Redesigning a Minibinder Against a Bacterial OmpA Family Protein

The target is a bacterial OmpA family protein: MRDSDGDKILDPDDKCVDKPENRNGFEDTDGCPDELPAAVTRFTGVIKGIYFDLGKATIKPTSKKTMDGTVKVLKDFPDLRVEIVGHTDNTGSREVNVDLSRRRAESVRDYLVGAGISPERLQTRGAGPDEPIADNTTSKGRAINRRIEYKLLTE

The starting binder is: MRERFEKILKKSKTKEEAEAALNFALRELDEKIDQEDMSESAFKRGDEYWKLAKELFNEWAAEQ

Modelled complex:
Amino acid sequence: MRDSDGDKILDPDDKCVDKPENRNGFEDTDGCPDELPAAVTRFTGVIKGIYFDLGKATIKPTSKKTMDGTVKVLKDFPDLRVEIVGHTDNTGSREVNVDLSRRRAESVRDYLVGAGISPERLQTRGAGPDEPIADNTTSKGRAINRRIEYKLLTE
Amino acid sequence: MRERFEKILKKSKTKEEAEAALNFALRELDEKIDQEDMSESAFKRGDEYWKLAKELFNEWAAEQ
């Protein structure tokens, strides 16, 4: 059902004020150009539950539940294109961390490709320590910074 | 953990080598927290290990 922004129901999920020119056609609409389905929204950003062998890019088997969840979202929403960004804390050499985070993002991509996701839908980047979201001087902050992020590609 | 850090320092020939080896060991400890136990007590132990490693490195470096 196409929403023409005339919805009088004051539900937070229905508070769409959109510009028609923001639509990409029938495949990308679910009624609200400014809002994505909840499953997609929860899919993007910091992803919990992807674990690697210590100091390596090998994805540990304990990550399977999270990785299968990623595959399901990408199969349920075939038009999604995603950038996979690896992040580290600031321990050690920046160059080593950029390389490690890039290889970890590539391992995630390779898992998804092996599960049937088209590689053209996936980009990777190693941000290393350059995009911290928490305090690197504490163990807890470093744990938060060591993360994988999925960012939607709008092109 | 003191013994592990001291062993790393004893084998190290330069400050750069010592720092890299200690950082690798500390990264292993942090990544185990990520995978096994992200509790406040684990984070506190992590902070203590990092403090210890820094103290041991500084003492060792002063003797070089």

All structures and effects described here come from computation, and none from experiment.

The first trial makes the substitution D30→P in the binder's second helix, where the aspartate forms salt bridges with target R142 and R146. Predicted binding is weaker, and the starting sequence remains the working design. The variant cannot be placed reliably on the target. Proline removes the charge and lacks the backbone NH that a helix needs, so both effects may contribute.

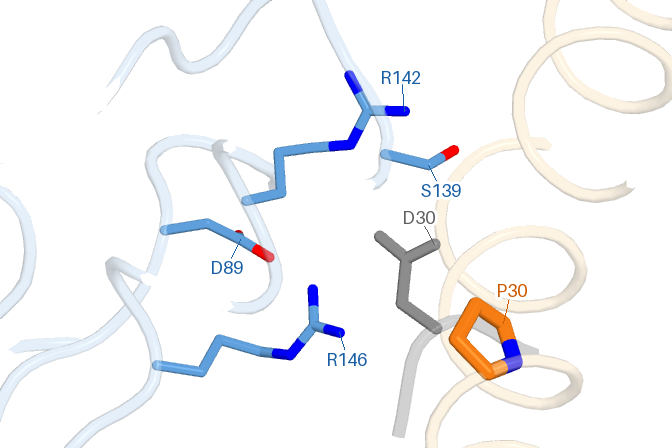
D30→P near target D89, R142 and R146, with the old side chain gray, the new one orange and target residues blue. Dashes in these pictures mark polar contacts in a single prediction; the text goes by what most predictions agree on, which may be fewer bonds.

Trial 2 tests E63→K at the end of the third helix, where the glutamate has no consistent contact with the target. Predicted binding is essentially unchanged, and the substitution is not kept. Lysine finds no partner either, which probably explains why the charge reversal is tolerated.

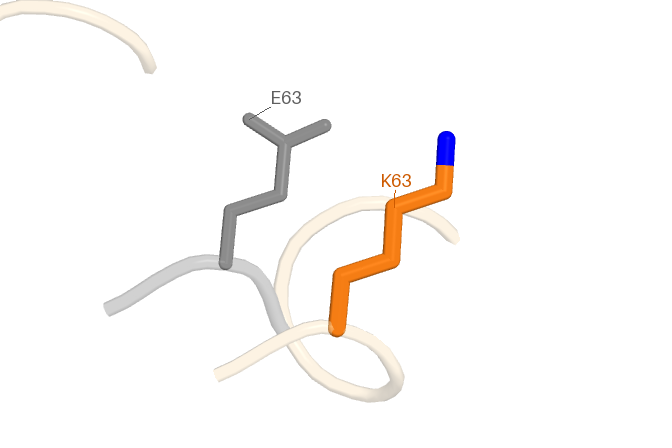
E63→K, with no target residue near enough to show.

In trial 3, K32→A shortens a second-helix lysine that only grazes target L54. The prediction stays level, and lysine is retained. Alanine also grazes L54, suggesting that the long side chain adds little here.

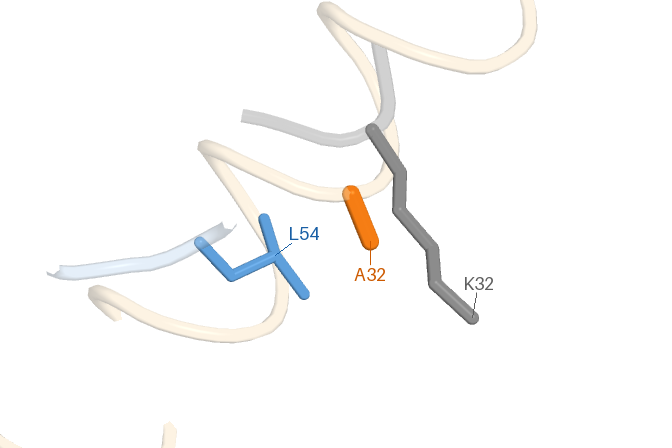
K32→A beside target L54.

Trial 4 makes W50→H in the third helix, where tryptophan rests against target T91 and R142. This is predicted to boost binding greatly, and the variant becomes the working design. Histidine touches the same two residues, while binder R27 gains packing against target G55 and L100, and binder D47 against target S139. The smaller, more polar ring may let both helices settle more closely onto the target.

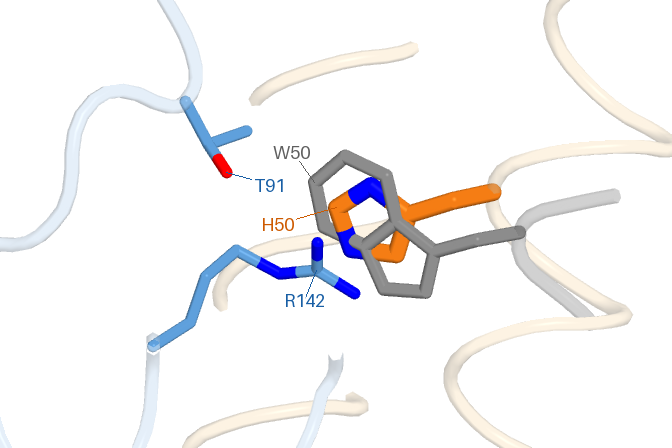
W50→H with target T91 and R142.

Trial 5 introduces Q35→I in the second helix. The glutamine lies against target Y51 and hydrogen bonds to target K60 and the F52 backbone. Predicted binding is about the same, so Q35 stays. Isoleucine only packs against K60, while binder H50 gains a hydrogen bond to target R142. These contacts may offset the lost bonds.

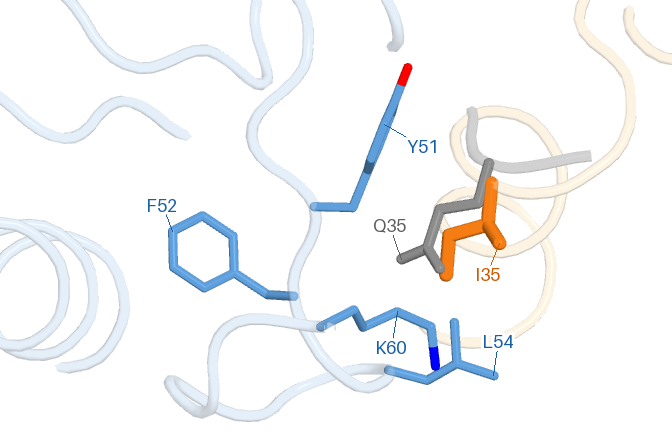
Q35→I among target Y51, F52, L54 and K60.

Trial 6 tests R27→F in the second helix. The arginine packs against target G55 and L100 and hydrogen bonds to target N97 and the T91 backbone. Predicted binding is much weaker, and R27 is retained. Phenylalanine preserves the packing but cannot make either hydrogen bond, which points to the importance of arginine's polar tip.

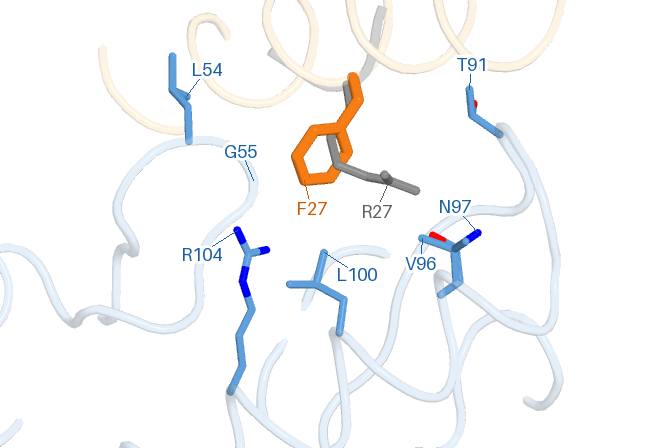
R27→F among target G55, T91, N97 and L100.

In trial 7, I33→V trims a second-helix residue that just brushes target S139. The effect on predicted binding is negligible, and the working design stands. Valine has no consistent target contact, and hydrogen bonds are both gained and lost elsewhere. The position appears peripheral to the interface.

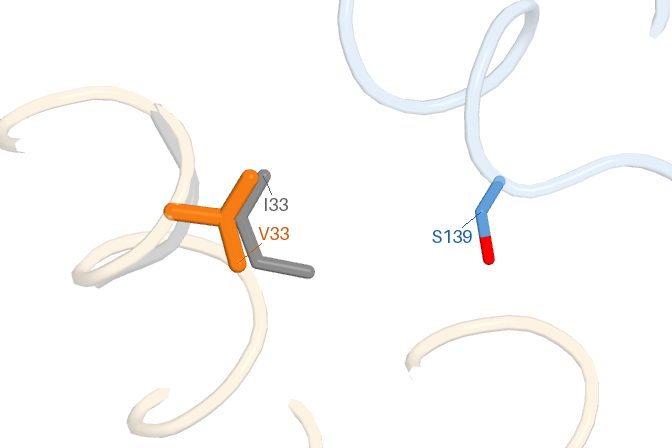
I33→V near target S139.

Trial 8 makes F43→T in the third helix, where the phenyl ring covers target S139, K140 and A143. The substitution is predicted to diminish binding and is dropped. Threonine reaches S139 and K140 but not A143, and binder E40 loses its salt bridge to K140. A short side chain probably leaves too much of this patch uncovered.

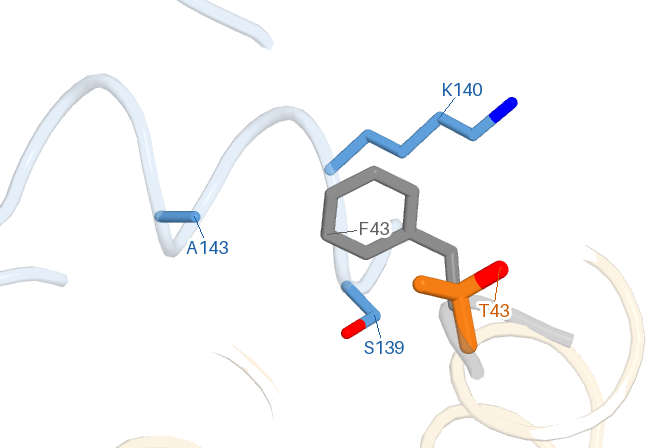
F43→T against target S139, K140 and A143.

Trial 9 tests E31→D in the second helix, where glutamate forms a salt bridge with target R104 and a hydrogen bond to the target G55 backbone. Predicted binding is weaker, so E31 remains. Aspartate keeps both interactions and touches target L54, but binder N23 loses contact with target T91, and binder D30 loses its backbone hydrogen bond to target R146. Reaching the same partners with a shorter side chain may shift the helix.

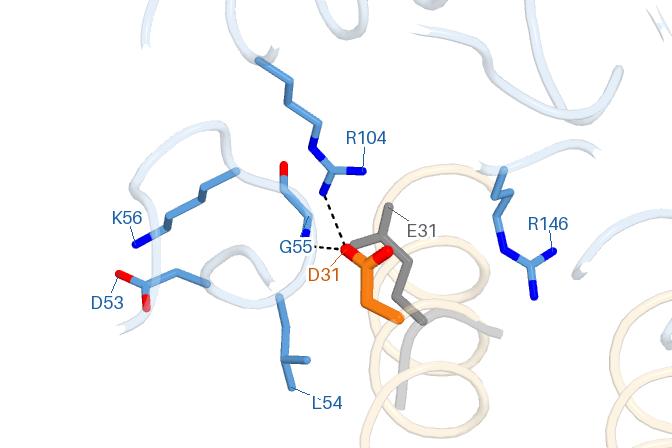
E31→D near target L54, G55, R104 and R146.

Trial 10 makes Q35→T, replacing the glutamine that contacts target Y51, F52 and K60. The variant has weaker predicted binding and is set aside. Threonine touches Y51 and K60 but makes neither hydrogen bond. Isoleucine lost those bonds without penalty, so their loss is not the whole explanation; its larger nonpolar surface or better fit to a helix may compensate where threonine cannot.

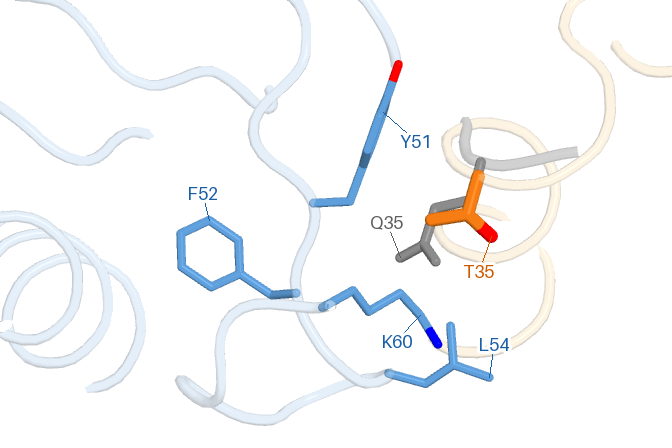
Q35→T with target Y51, F52, L54 and K60.

In trial 11, R27→A removes the side chain that spans target G55, T91, N97 and L100. This is predicted to diminish binding sharply, and arginine stays. Alanine merely grazes target L54, and binder E31 loses its hydrogen bond to G55. The likely cause is the loss of arginine's hydrogen bonds, this time along with its packing.

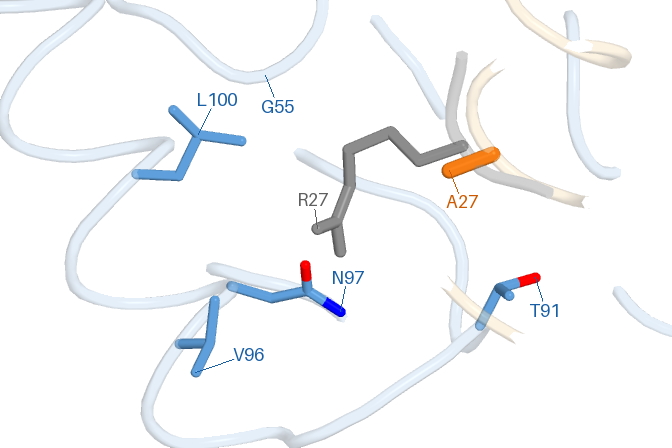
R27→A near target G55, T91, N97 and L100.

Trial 12 introduces D34→P in the second helix, where aspartate forms a salt bridge with target R146. Predicted binding is weaker, and the substitution is discarded. Proline makes only glancing contact with target A143 and R146, and neighboring binder Q35 loses its hydrogen bond to target F52. The missing salt bridge is the simplest explanation.

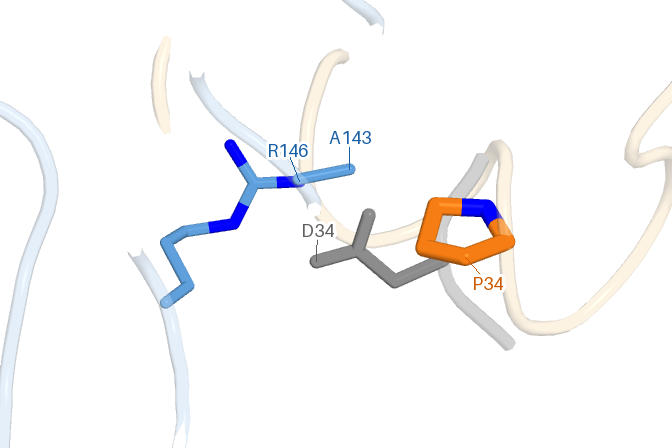
D34→P beside target A143 and R146.

Trial 13 makes G46→F in the third helix, at a glycine lying just within reach of target S139 and R142. Much weaker binding is predicted, so glycine is kept. Despite its size, the ring also makes only slight contact with them, while binder R27, E28 and H50 lose packing against target G55, L54 and T91, respectively. Bulk here may disturb how the whole binder sits.

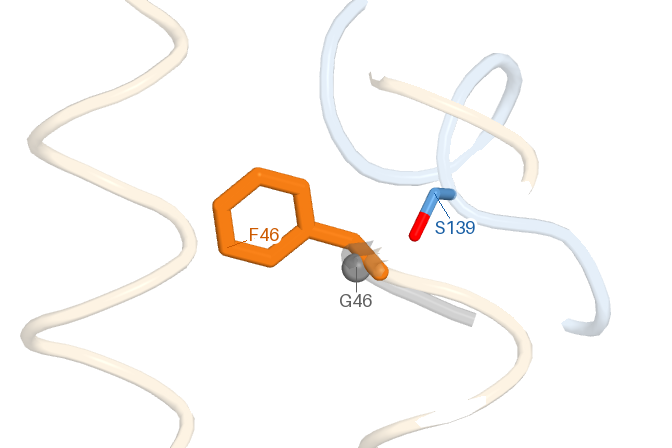
G46→F near target S139.

Trial 14 tests D30→N. In the working design, this aspartate pairs with target R146 but also lies near the negative charge of target D89. The substitution is predicted to diminish binding and is not adopted. Asparagine hydrogen bonds to target D89 and T91 and still touches R146, but the salt bridge disappears, as does binder R27's packing. Attraction to R146 apparently outweighs repulsion from D89.

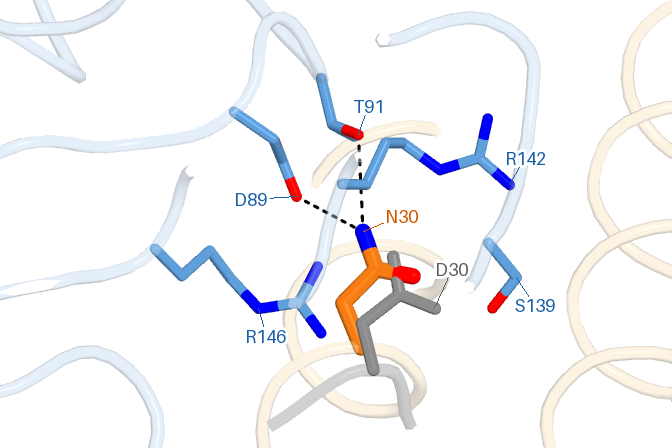
D30→N among target D89, T91, R142 and R146.

In trial 15, F43→M replaces the ring that lies over target S139, K140 and A143. Predicted binding is weaker, and F43 stays. Methionine packs against S139 and K140 and adds a backbone hydrogen bond to S139. As with threonine, however, the A143 contact and binder E40's salt bridge are lost, suggesting that the broad ring supports both.

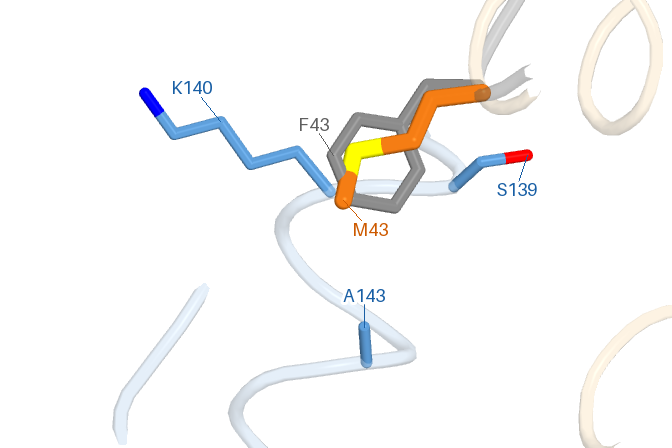
F43→M against target S139, K140 and A143.

Trial 16 makes R27→Y, at the arginine that hydrogen bonds to target T91 and N97. With weaker predicted binding, the variant is passed over. Tyrosine packs widely against target T88, D89, T91, L100 and R146 but reproduces neither bond. That wider contact may explain why it costs less than phenylalanine or alanine.

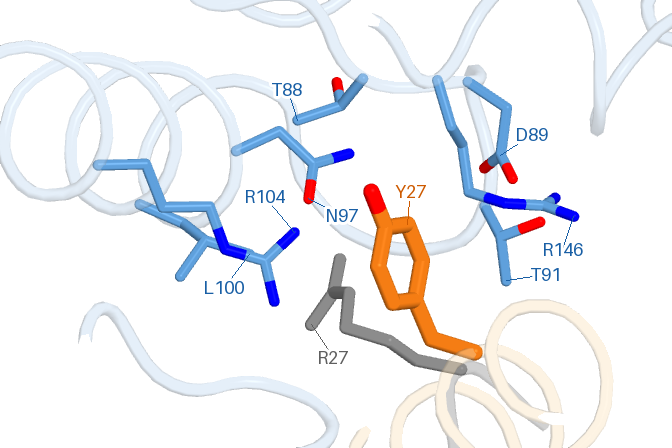
R27→Y among target T88, D89, T91, N97, L100 and R146.

Trial 17 tests L26→M in the second helix, where leucine lightly touches target T91. The change is predicted to diminish binding, and leucine remains. Methionine packs more fully against T91, so the contacts do not explain the result.

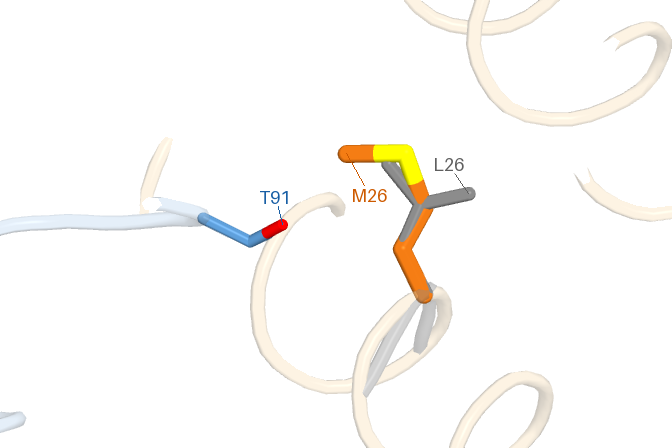
L26→M beside target T91.

In trial 18, D34→A replaces the aspartate that pairs with target R146. Predicted binding is much weaker, and D34 stays. Alanine only brushes target A143 and R146, and binder D30 also loses its salt bridge to R146. Losing both bridges may explain why alanine costs more than proline, which removes only one.

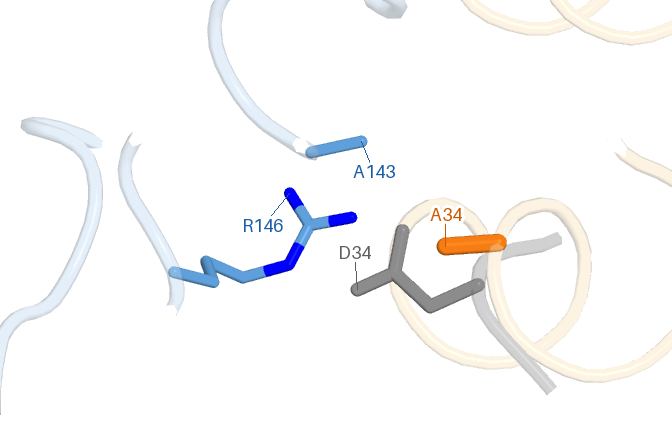
D34→A beside target A143 and R146.

Trial 19 introduces E28→I in the second helix, where glutamate rests against target L54. Predicted binding is stronger, and the substitution joins the working design. Isoleucine packs against the same leucine, although binder R27 loses its contact with target G55. A nonpolar side chain is probably a better partner for L54 than a charged one.

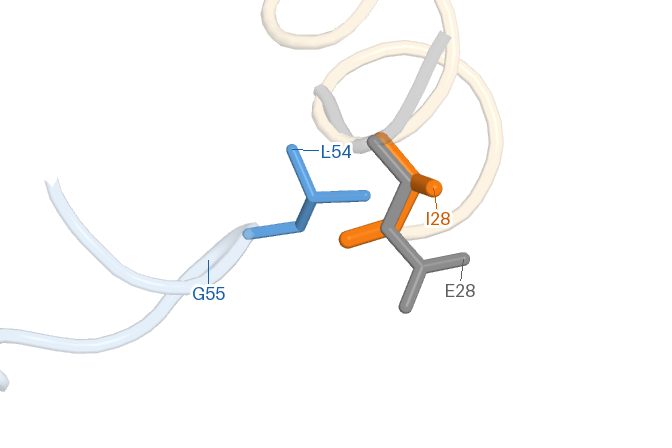
E28→I near target L54 and G55.

The best design overall carries W50→H and E28→I, and its predicted binding is much stronger than that of the starting binder. Its sequence is: MRERFEKILKKSKTKEEAEAALNFALRILDEKIDQEDMSESAFKRGDEYHKLAKELFNEWAAEQ

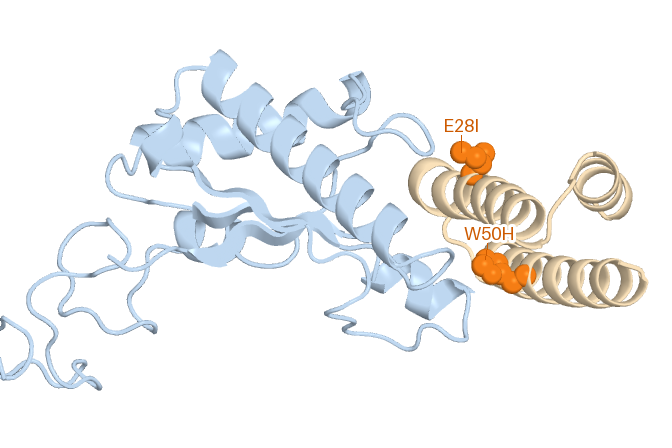
The final complex, with the target pale blue, the binder pale orange and the side chains from E28→I and W50→H as orange spheres.

Against this target, the predictions favor a binder whose second helix presents acids to the target's arginines: aspartates at positions 30 and 34 for R146, and the longer glutamate at 31 for R104. They also favor arginine at 27, hydrogen bonding to target T91 and N97, and nonpolar isoleucine at 28 against target L54. Position 35 accepts glutamine or isoleucine more readily than threonine. On the third helix, the preferred residues are phenylalanine at 43, covering target S139, K140 and A143, and histidine rather than tryptophan at 50, beside target T91 and R142. The predictions argue against replacing binder R27, removing the charge at 30 or 34, placing proline at either position, putting methionine at 26, or adding a bulky ring at 46.